Editing a nanobody against a PaaI family thioesterase

The target, a PaaI family thioesterase from Actinomycetota: MTEMDEQTRQFLESQGAGELGDRMGIEFTKLSPEHSIARMPAEGNRQPVGLVHGGAYCVIGESLGSVSANIHAVPLGKYAVGVDINATHTRSIREGWVNADCRAVHLGRSMCVHEIVCTDDDGKRLSTIRITNFLKDR

The starting nanobody: EVQLVESGGGLVQAGGSLGLSCSASGLDFSTKPVGWYRQAPGKQREFVARISSDGLAKYADTVKGRFTISRDNAKNTVYLQMNSLKPEDTAVYYCSSGDEFMRLYWGQGTLVTVSS

The two are predicted to dock like this:
Amino acid sequence: MTEMDEQTRQFLESQGAGELGDRMGIEFTKLSPEHSIARMPAEGNRQPVGLVHGGAYCVIGESLGSVSANIHAVPLGKYAVGVDINATHTRSIREGWVNADCRAVHLGRSMCVHEIVCTDDDGKRLSTIRITNFLKDR
Amino acid sequence: EVQLVESGGGLVQAGGSLGLSCSASGLDFSTKPVGWYRQAPGKQREFVARISSDGLAKYADTVKGRFTISRDNAKNTVYLQMNSLKPEDTAVYYCSSGDEFMRLYWGQGTLVTVSS
Repeated sequence: MTEMDEQTRQFLESQGAGELGDRMGIEFTKLSPEHSIARMPAEGNRQPVGLVHGGAYCVIGESLGSVSANIHAVPLGKYAVGVDINATHTRSIREGWVNADCRAVHLGRSMCVHEIVCTDDDGKRLSTIRITNFLKDR
Repeated sequence: EVQLVESGGGLVQAGGSLGLSCSASGLDFSTKPVGWYRQAPGKQREFVARISSDGLAKYADTVKGRFTISRDNAKNTVYLQMNSLKPEDTAVYYCSSGDEFMRLYWGQGTLVTVSS
């Protein structure tokens, strides 16, 4: 069962999640304009008192939304630029994984909106993120 | 036009070492990750190593500890040092990098043959 096509897999193998995402241990397991999935460890992403940093949720959300929007944009001859991200953090964890599920709210010619729900390993919601990407011509 | 050119391939005995390089024109490696792949005869192309623009390296399990990827941004060049080579490392080695439109560019490849 393949969660992403071979070209996307080769791209991620060659390019990774970028400097920031790679440092944070972000791993993509499914990528499409409509539905993308990633995870990151709590370890290495903790704020000073030992909980996963609220900003770390924003980074994995940004990464998922941006990649999803770009996959949509490429056939249109465009690329995506992030213009707004909003996150509401409702639970904390110290250990394990942040599991992020990204779904399209809107896939347009000028704009994409995605919602990302982050959960812990037991499926409990940690954060809810919305990101807007503007699509620009090449 | 983007062009990636690998060099350094050749014949080497098992246990030996070989250094590969990849130079680019039309693409600035200094801001981009660069990956190495290899393809043995009759097999699918497989990931070998990647180096980020700031030097963070990742390796396939099959080469970890034996291969080292590095970069010289001033020369727009990435290197793959291969030590403790085995016959199963025999393959054509390709470098790759991508653009903002998620397209991968590939070099022509350089053949590495590891004899018993």

The site centres on the target's N-terminal helical stretch, including Gln10, Phe11, Glu13, Ser14 and Gln15. The binder's CDR2 faces a charged patch of Glu19, Asp22 and Arg23, while CDR3 reaches Phe11, Asn70, Ile71, Tyr79 and Arg138. Numbering is sequential along each chain, without an antibody scheme. All structures and binding changes here are computed predictions, not measurements. Each trial edits the current lead, initially the starting nanobody.

1. With D54T applied, binding is presumably reduced. In CDR2, Asp54 forms a salt bridge with the target's Arg23 but sits near the like-charged Glu19. Threonine hydrogen-bonds to Glu19 and gives up the bridge, while the binder's Gly98 loses its backbone bond to Gln15. The new bonds apparently fail to offset these losses, and the edit is dropped.

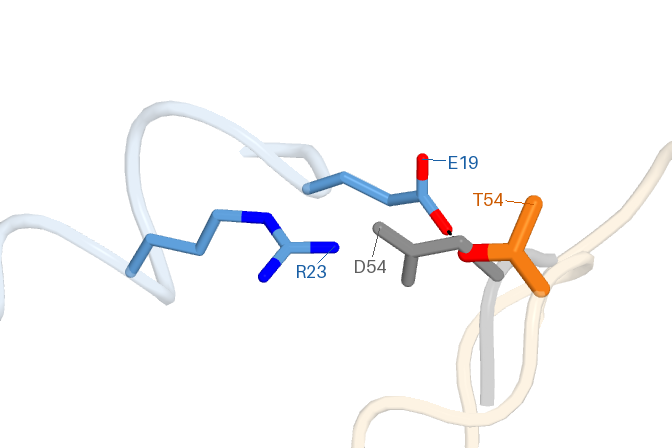
D54T beside Glu19 and Arg23, with the old side chain gray, the new one orange and target residues blue. Dashes in these pictures mark polar contacts in a single prediction; the description keeps to bonds found in a majority of the models.

2. With G35H, R50K and G98N, the binder likely ranks far below the current lead. Beforehand, Gly35 in CDR1 grazes the target's Ser14, Gly98 in CDR3 bonds to Gln15, and Arg50 in CDR2 ties the backbone of Leu12 and Glu13 to a salt bridge with Asp22. The variant cannot be placed reliably, so no individual edit can be blamed.

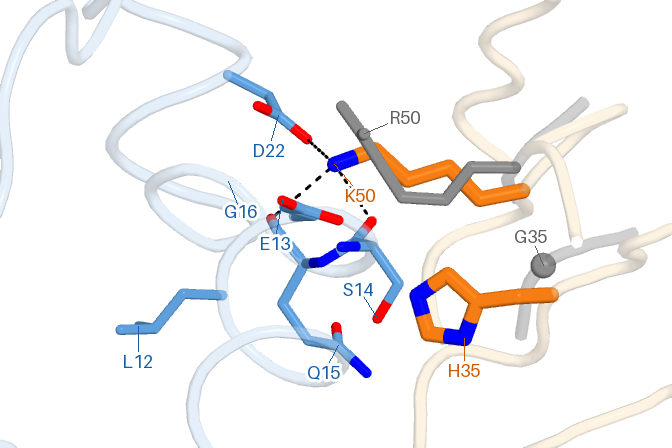
R50K and G35H with target residues Leu12 to Gly16 and Asp22.

3. The likely effect of S97E is that binding gets neither stronger nor weaker. Ser97 in CDR3 only brushes the target's Ser14 and Gln15, and glutamate just brushes Gln15. The position seems peripheral enough to tolerate a charge, and the lead stays.

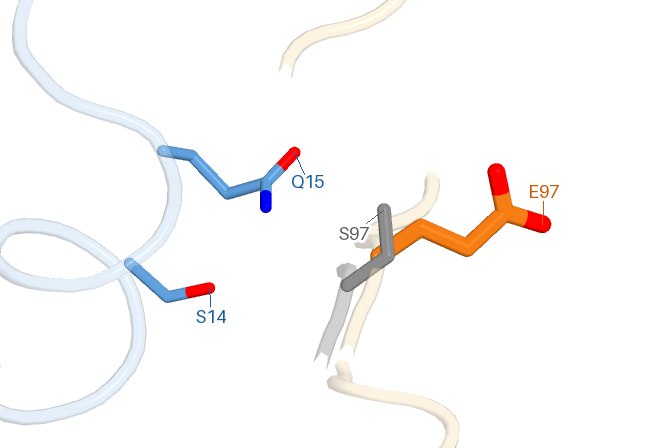
S97E near the target's Ser14 and Gln15.

4. By the model's reckoning, the T31G, E100P and R103T variant is a weaker binder. Positions 31 and 100 make no stable contact before or after. Threonine at 103 removes a positive charge near the target's Arg138, and the binder's Met102 gains Val74. However, framework Tyr37 loses its packing on Gln10 and its bond to Glu13. Glycine and proline may alter the loop shapes, and none of the edits is kept.

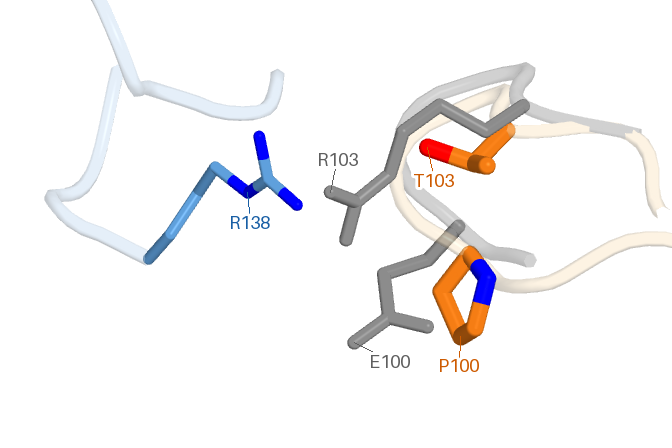
R103T and E100P with the target's Arg138.

5. In the S52N and F101W variant, the binder's predicted hold is stronger. Ser52 in CDR2 has no lasting contact, whereas the longer asparagine hydrogen-bonds to the target's Asp22. In CDR3, Phe101 rests on Tyr79 and Arg138, and tryptophan on Lys78 and Arg138, whose long, positive side chains generally suit an aromatic face. The binder's Asp54 also gains a backbone bond to Glu19. Either edit could be responsible, and both enter the current lead.

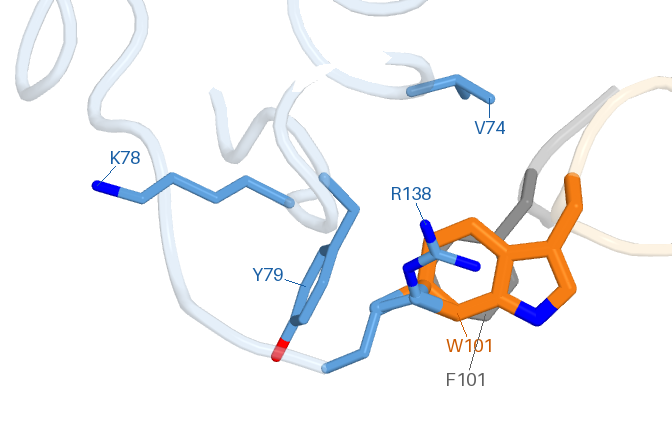
F101W among the target's Val74, Lys78, Tyr79 and Arg138.

6. Modelled binding by the L56I, S97A and G98D variant trails the current lead's by far. Leu56 in CDR2 lies against the target's Asp22 and Arg23, while Ser97 and Gly98 sit lightly near Gln15. No dependable pose emerges, leaving it unclear whether the branched isoleucine, the new charge or the alanine is at fault.

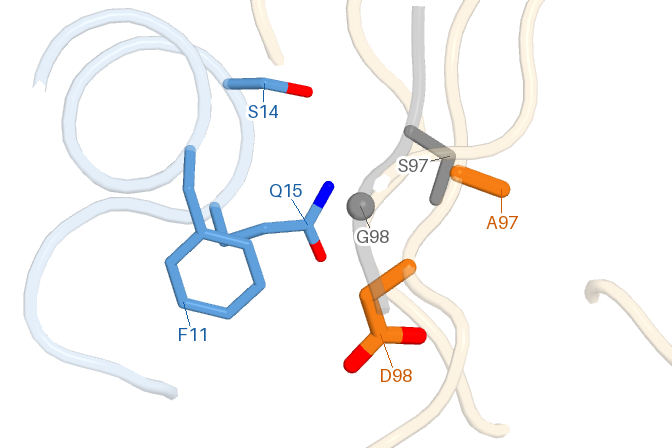
G98D and S97A near the target's Phe11, Ser14 and Gln15.

7. With S97Q and M102F applied, binding is presumably maintained. Gln97 remains marginal. Met102 in CDR3 packs against the target's Phe11, Asn70 and Ile71, and phenylalanine exchanges Ile71 for Val74. This largely greasy patch appears to accept either hydrophobic side chain, and the lead is unchanged.

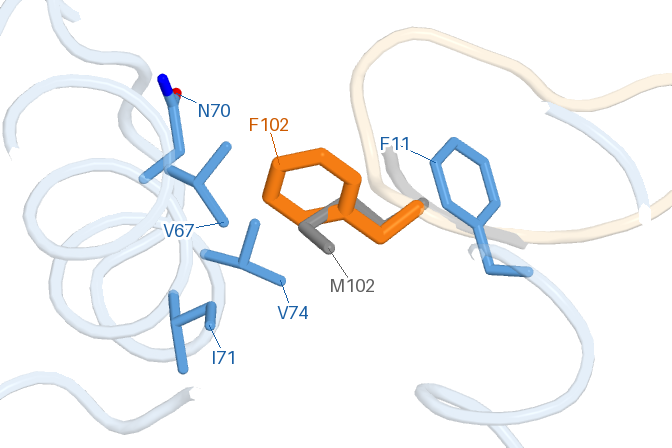
M102F among the target's Phe11, Val67, Asn70, Ile71 and Val74.

8. With S97T and G98Q, the binder likely ranks below the current lead. Thr97 only skims the target's Ser14. Gln98 packs against Gln15, which glycine merely grazes, and the binder's Met102 adds Val74. These contacts do not explain the decline, and both edits are discarded.

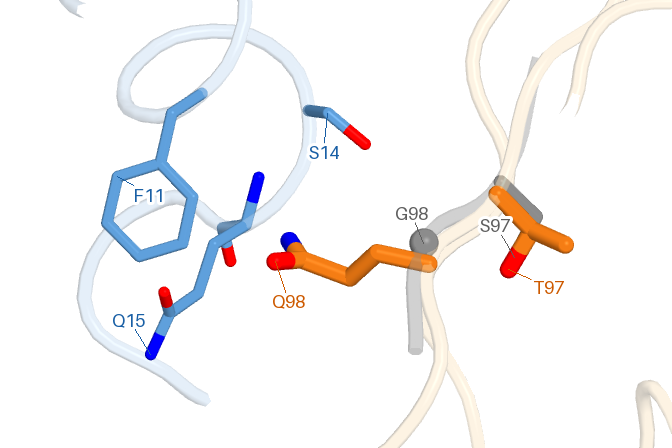
G98Q and S97T beside the target's Phe11, Ser14 and Gln15.

9. The likely effect of G35H, S96K and L104F is that binding gets much weaker. In the lead's CDR3, Ser96 hydrogen-bonds to the target's Ser14 and Leu104 rests on Gln10 and Phe11, with Gly35 also near Ser14. Enlarging them together may crowd the helix, though the variant has no credible pose to check this against.

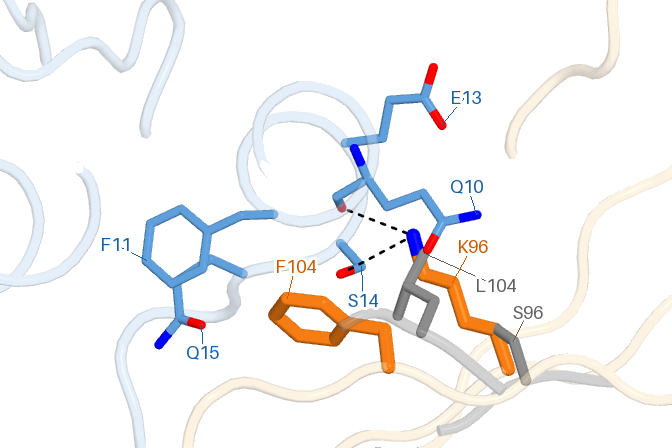
L104F and S96K with the target's Gln10, Phe11 and Glu13 to Gln15.

10. By the model's reckoning, the S97Q and G98Q variant binds about as well as the current lead, which stays. Gln97 falls out of contact, while Gln98 packs on the target's Phe11 and Gln15 and hydrogen-bonds to Ser14. Only position 97 differs from trial 8, so a seemingly peripheral residue may influence how its neighbour sits.

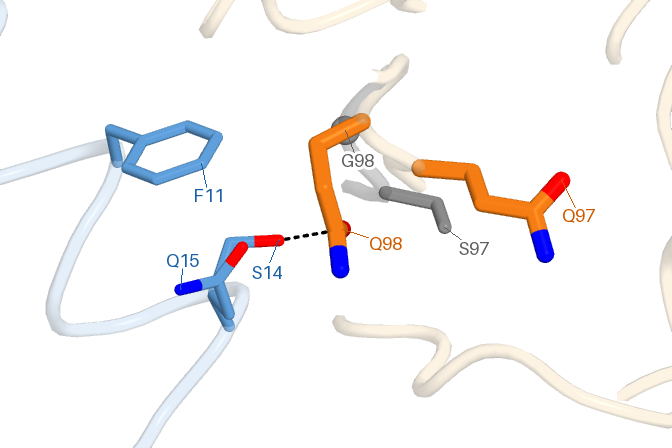
G98Q and S97Q beside the target's Phe11, Ser14 and Gln15.

11. In the R50K and D54N variant, the predicted hold on the target is far weaker. Lysine keeps the salt bridge to Asp22 but loses arginine's bond to the Glu13 backbone and its packing along Ser14 to Gly16. Asn54 hardly reaches Glu19 or Arg23, and the binder's Leu56 loses Arg23. Charge alone probably cannot replace arginine's broad guanidinium group, although D54N may share the blame.

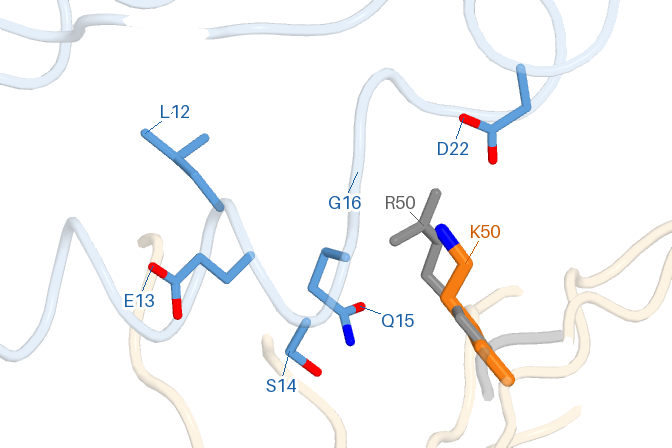
R50K with target residues Leu12 to Gly16 and Asp22.

12. Computed binding by the W101F and R103T variant resembles that of the current lead. Phenylalanine keeps the target's Arg138 and trades Lys78 back for Tyr79, while position 103 only grazes Phe11 either way. Both aromatic rings seem acceptable, hinting that Asn52 matters in trial 5, though R103T clouds the comparison. The lead keeps Trp101 and Arg103.

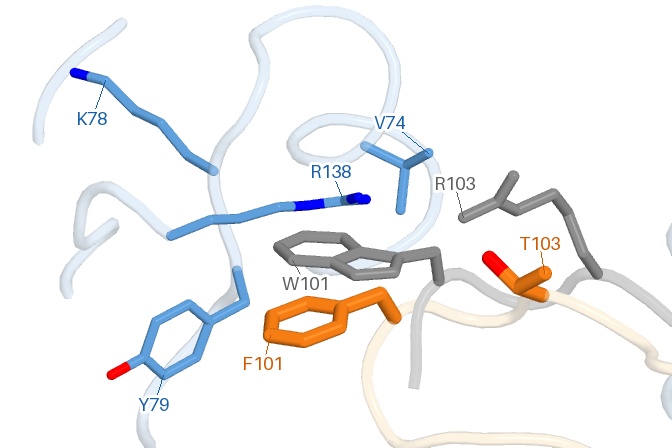
W101F and R103T with the target's Val74, Lys78, Tyr79 and Arg138.

13. With N52E and D54E applied, binding is presumably much reduced, and no trustworthy pose is found. In the lead, Asn52 bonds to the target's Asp22, and Asp54 lies between Glu19 and Arg23. Extending glutamates toward this partly acidic patch plausibly causes repulsion.

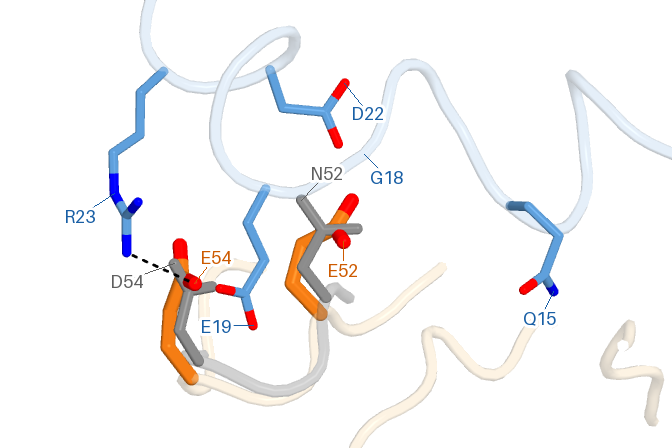
D54E and N52E near the target's Glu19, Asp22 and Arg23.

14. With G35H, D54Y and W101M, the binder likely ranks far below the current lead. The edits add bulk near the target's Ser14 and Glu19 and remove the ring that meets Lys78 and Arg138. The pose is too uncertain to read. G35H again accompanies a large decline, but always alongside other edits.

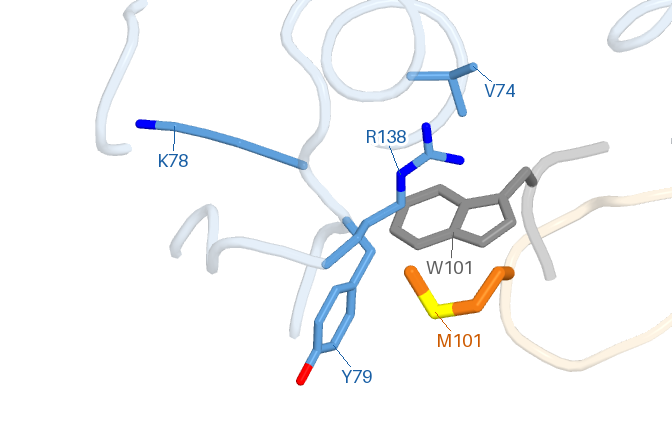
W101M among the target's Val74, Lys78, Tyr79 and Arg138.

15. The likely effect of P33G and R50L is that binding gets much weaker, with no reliable pose. Pro33 in CDR1 packs on the target's Gln15 and bonds to it through the backbone. Glycine probably loosens that loop, while leucine can supply neither Arg50's hydrogen bonding nor its salt bridge with Asp22.

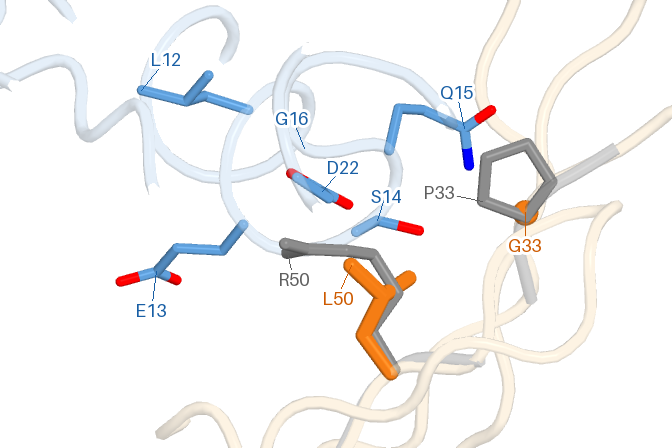
R50L and P33G, laid onto the earlier design's pose, with the target's Leu12 to Gly16 and Asp22.

16. By the model's reckoning, the S30R, D54G and E100R variant is a stronger binder. Position 30 stays out of steady contact, while Arg100 in CDR3 packs on the target's Tyr79, which glutamate does not. Gly54 sheds both the like charge near Glu19 and the bridge to Arg23, so that bridge looks dispensable here. A more positive binder may suit the site's acidic residues, but no edit is isolated. All three are carried forward.

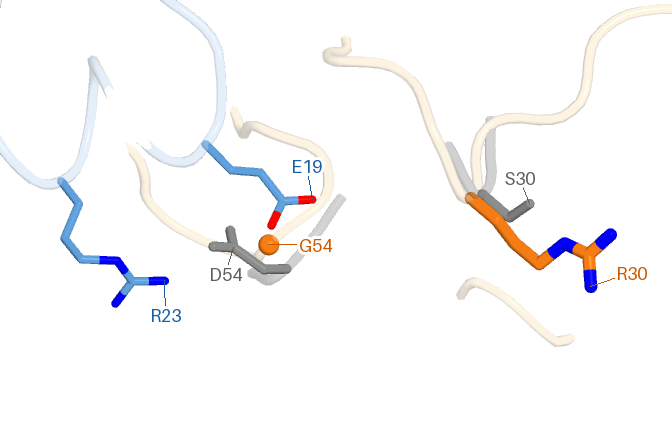
D54G and S30R with the target's Glu19 and Arg23.

17. In the G35W variant, the binder's predicted hold is stronger. Where glycine just grazes the target's Ser14, tryptophan packs against Phe11, Ser14 and Gln15, probably filling a gap. The binder's other contacts shift: Tyr37 and Arg50 now bond to Ser14, Tyr37 releases Gln10 and Glu13, Phe47 leaves Glu13, and Asn52 packs on Glu19. Lack of room therefore seems a poor explanation for the G35H results. Trp35 joins the current lead.

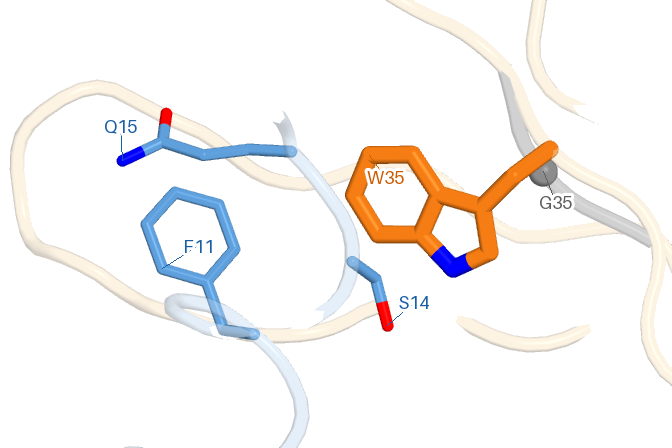
G35W against the target's Phe11, Ser14 and Gln15.

18. Modelled binding by the L56I and W101T variant falls far behind the current lead's. Isoleucine packs on the target's Asp22 as leucine does. Threonine keeps Tyr79 and Arg138, adding a backbone bond to the latter, but loses Lys78. The binder's Arg50 regains its bridge to Asp22, yet Pro33, Arg50 and Met102 lose packing on Gln15, Gly16 and Thr8, respectively. Removing the ring may unsettle the interface, though L56I could contribute, and neither edit is kept.

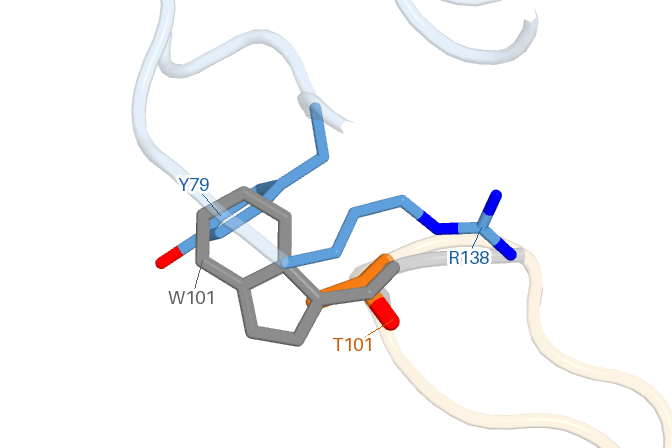
W101T with the target's Tyr79 and Arg138, the old binder laid onto the new pose.

The best design comes from trial 17 and carries S30R, G35W, S52N, D54G, E100R and F101W. It is predicted to bind far better than the start, with a confidently modelled interface.

Its sequence: EVQLVESGGGLVQAGGSLGLSCSASGLDFRTKPVWWYRQAPGKQREFVARINSGGLAKYADTVKGRFTISRDNAKNTVYLQMNSLKPEDTAVYYCSSGDRWMRLYWGQGTLVTVSS

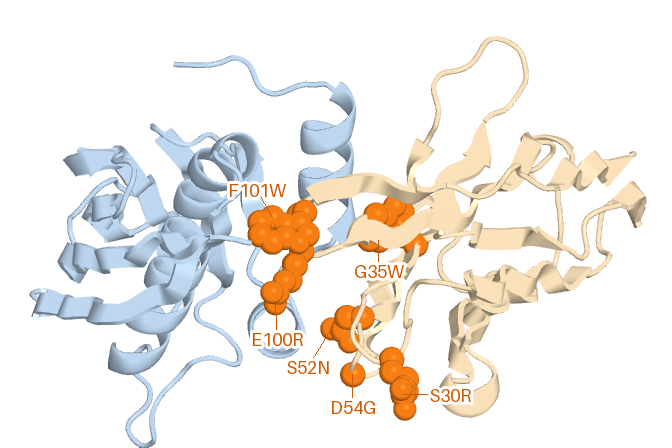
The final complex, with the target pale blue, the binder pale orange and side chains that differ from the start as orange spheres.

The predictions favor a binder that covers the target's Phe11, Ser14 and Gln15. Tryptophan at binder position 35 is the only gain traced to a single edit. Around it, Pro33 and Leu104 supply packing, while Tyr37 and Arg50 hydrogen-bond to Ser14. Facing Glu19 and Asp22, the favored CDR2 has neutral, polar Asn52 and Ser53, glycine at 54 and leucine at 56. CDR3 does best with an aromatic ring at 101 against Arg138 and a hydrophobic side chain at 102 against Phe11 and Asn70, with arginine welcome at 100.

The predictions disfavor threonine at 54. On the less certain evidence of combined edits, they also argue against replacing Arg50, placing glutamates at 52 and 54, removing the ring at 101, or using histidine at 35 or isoleucine at 56.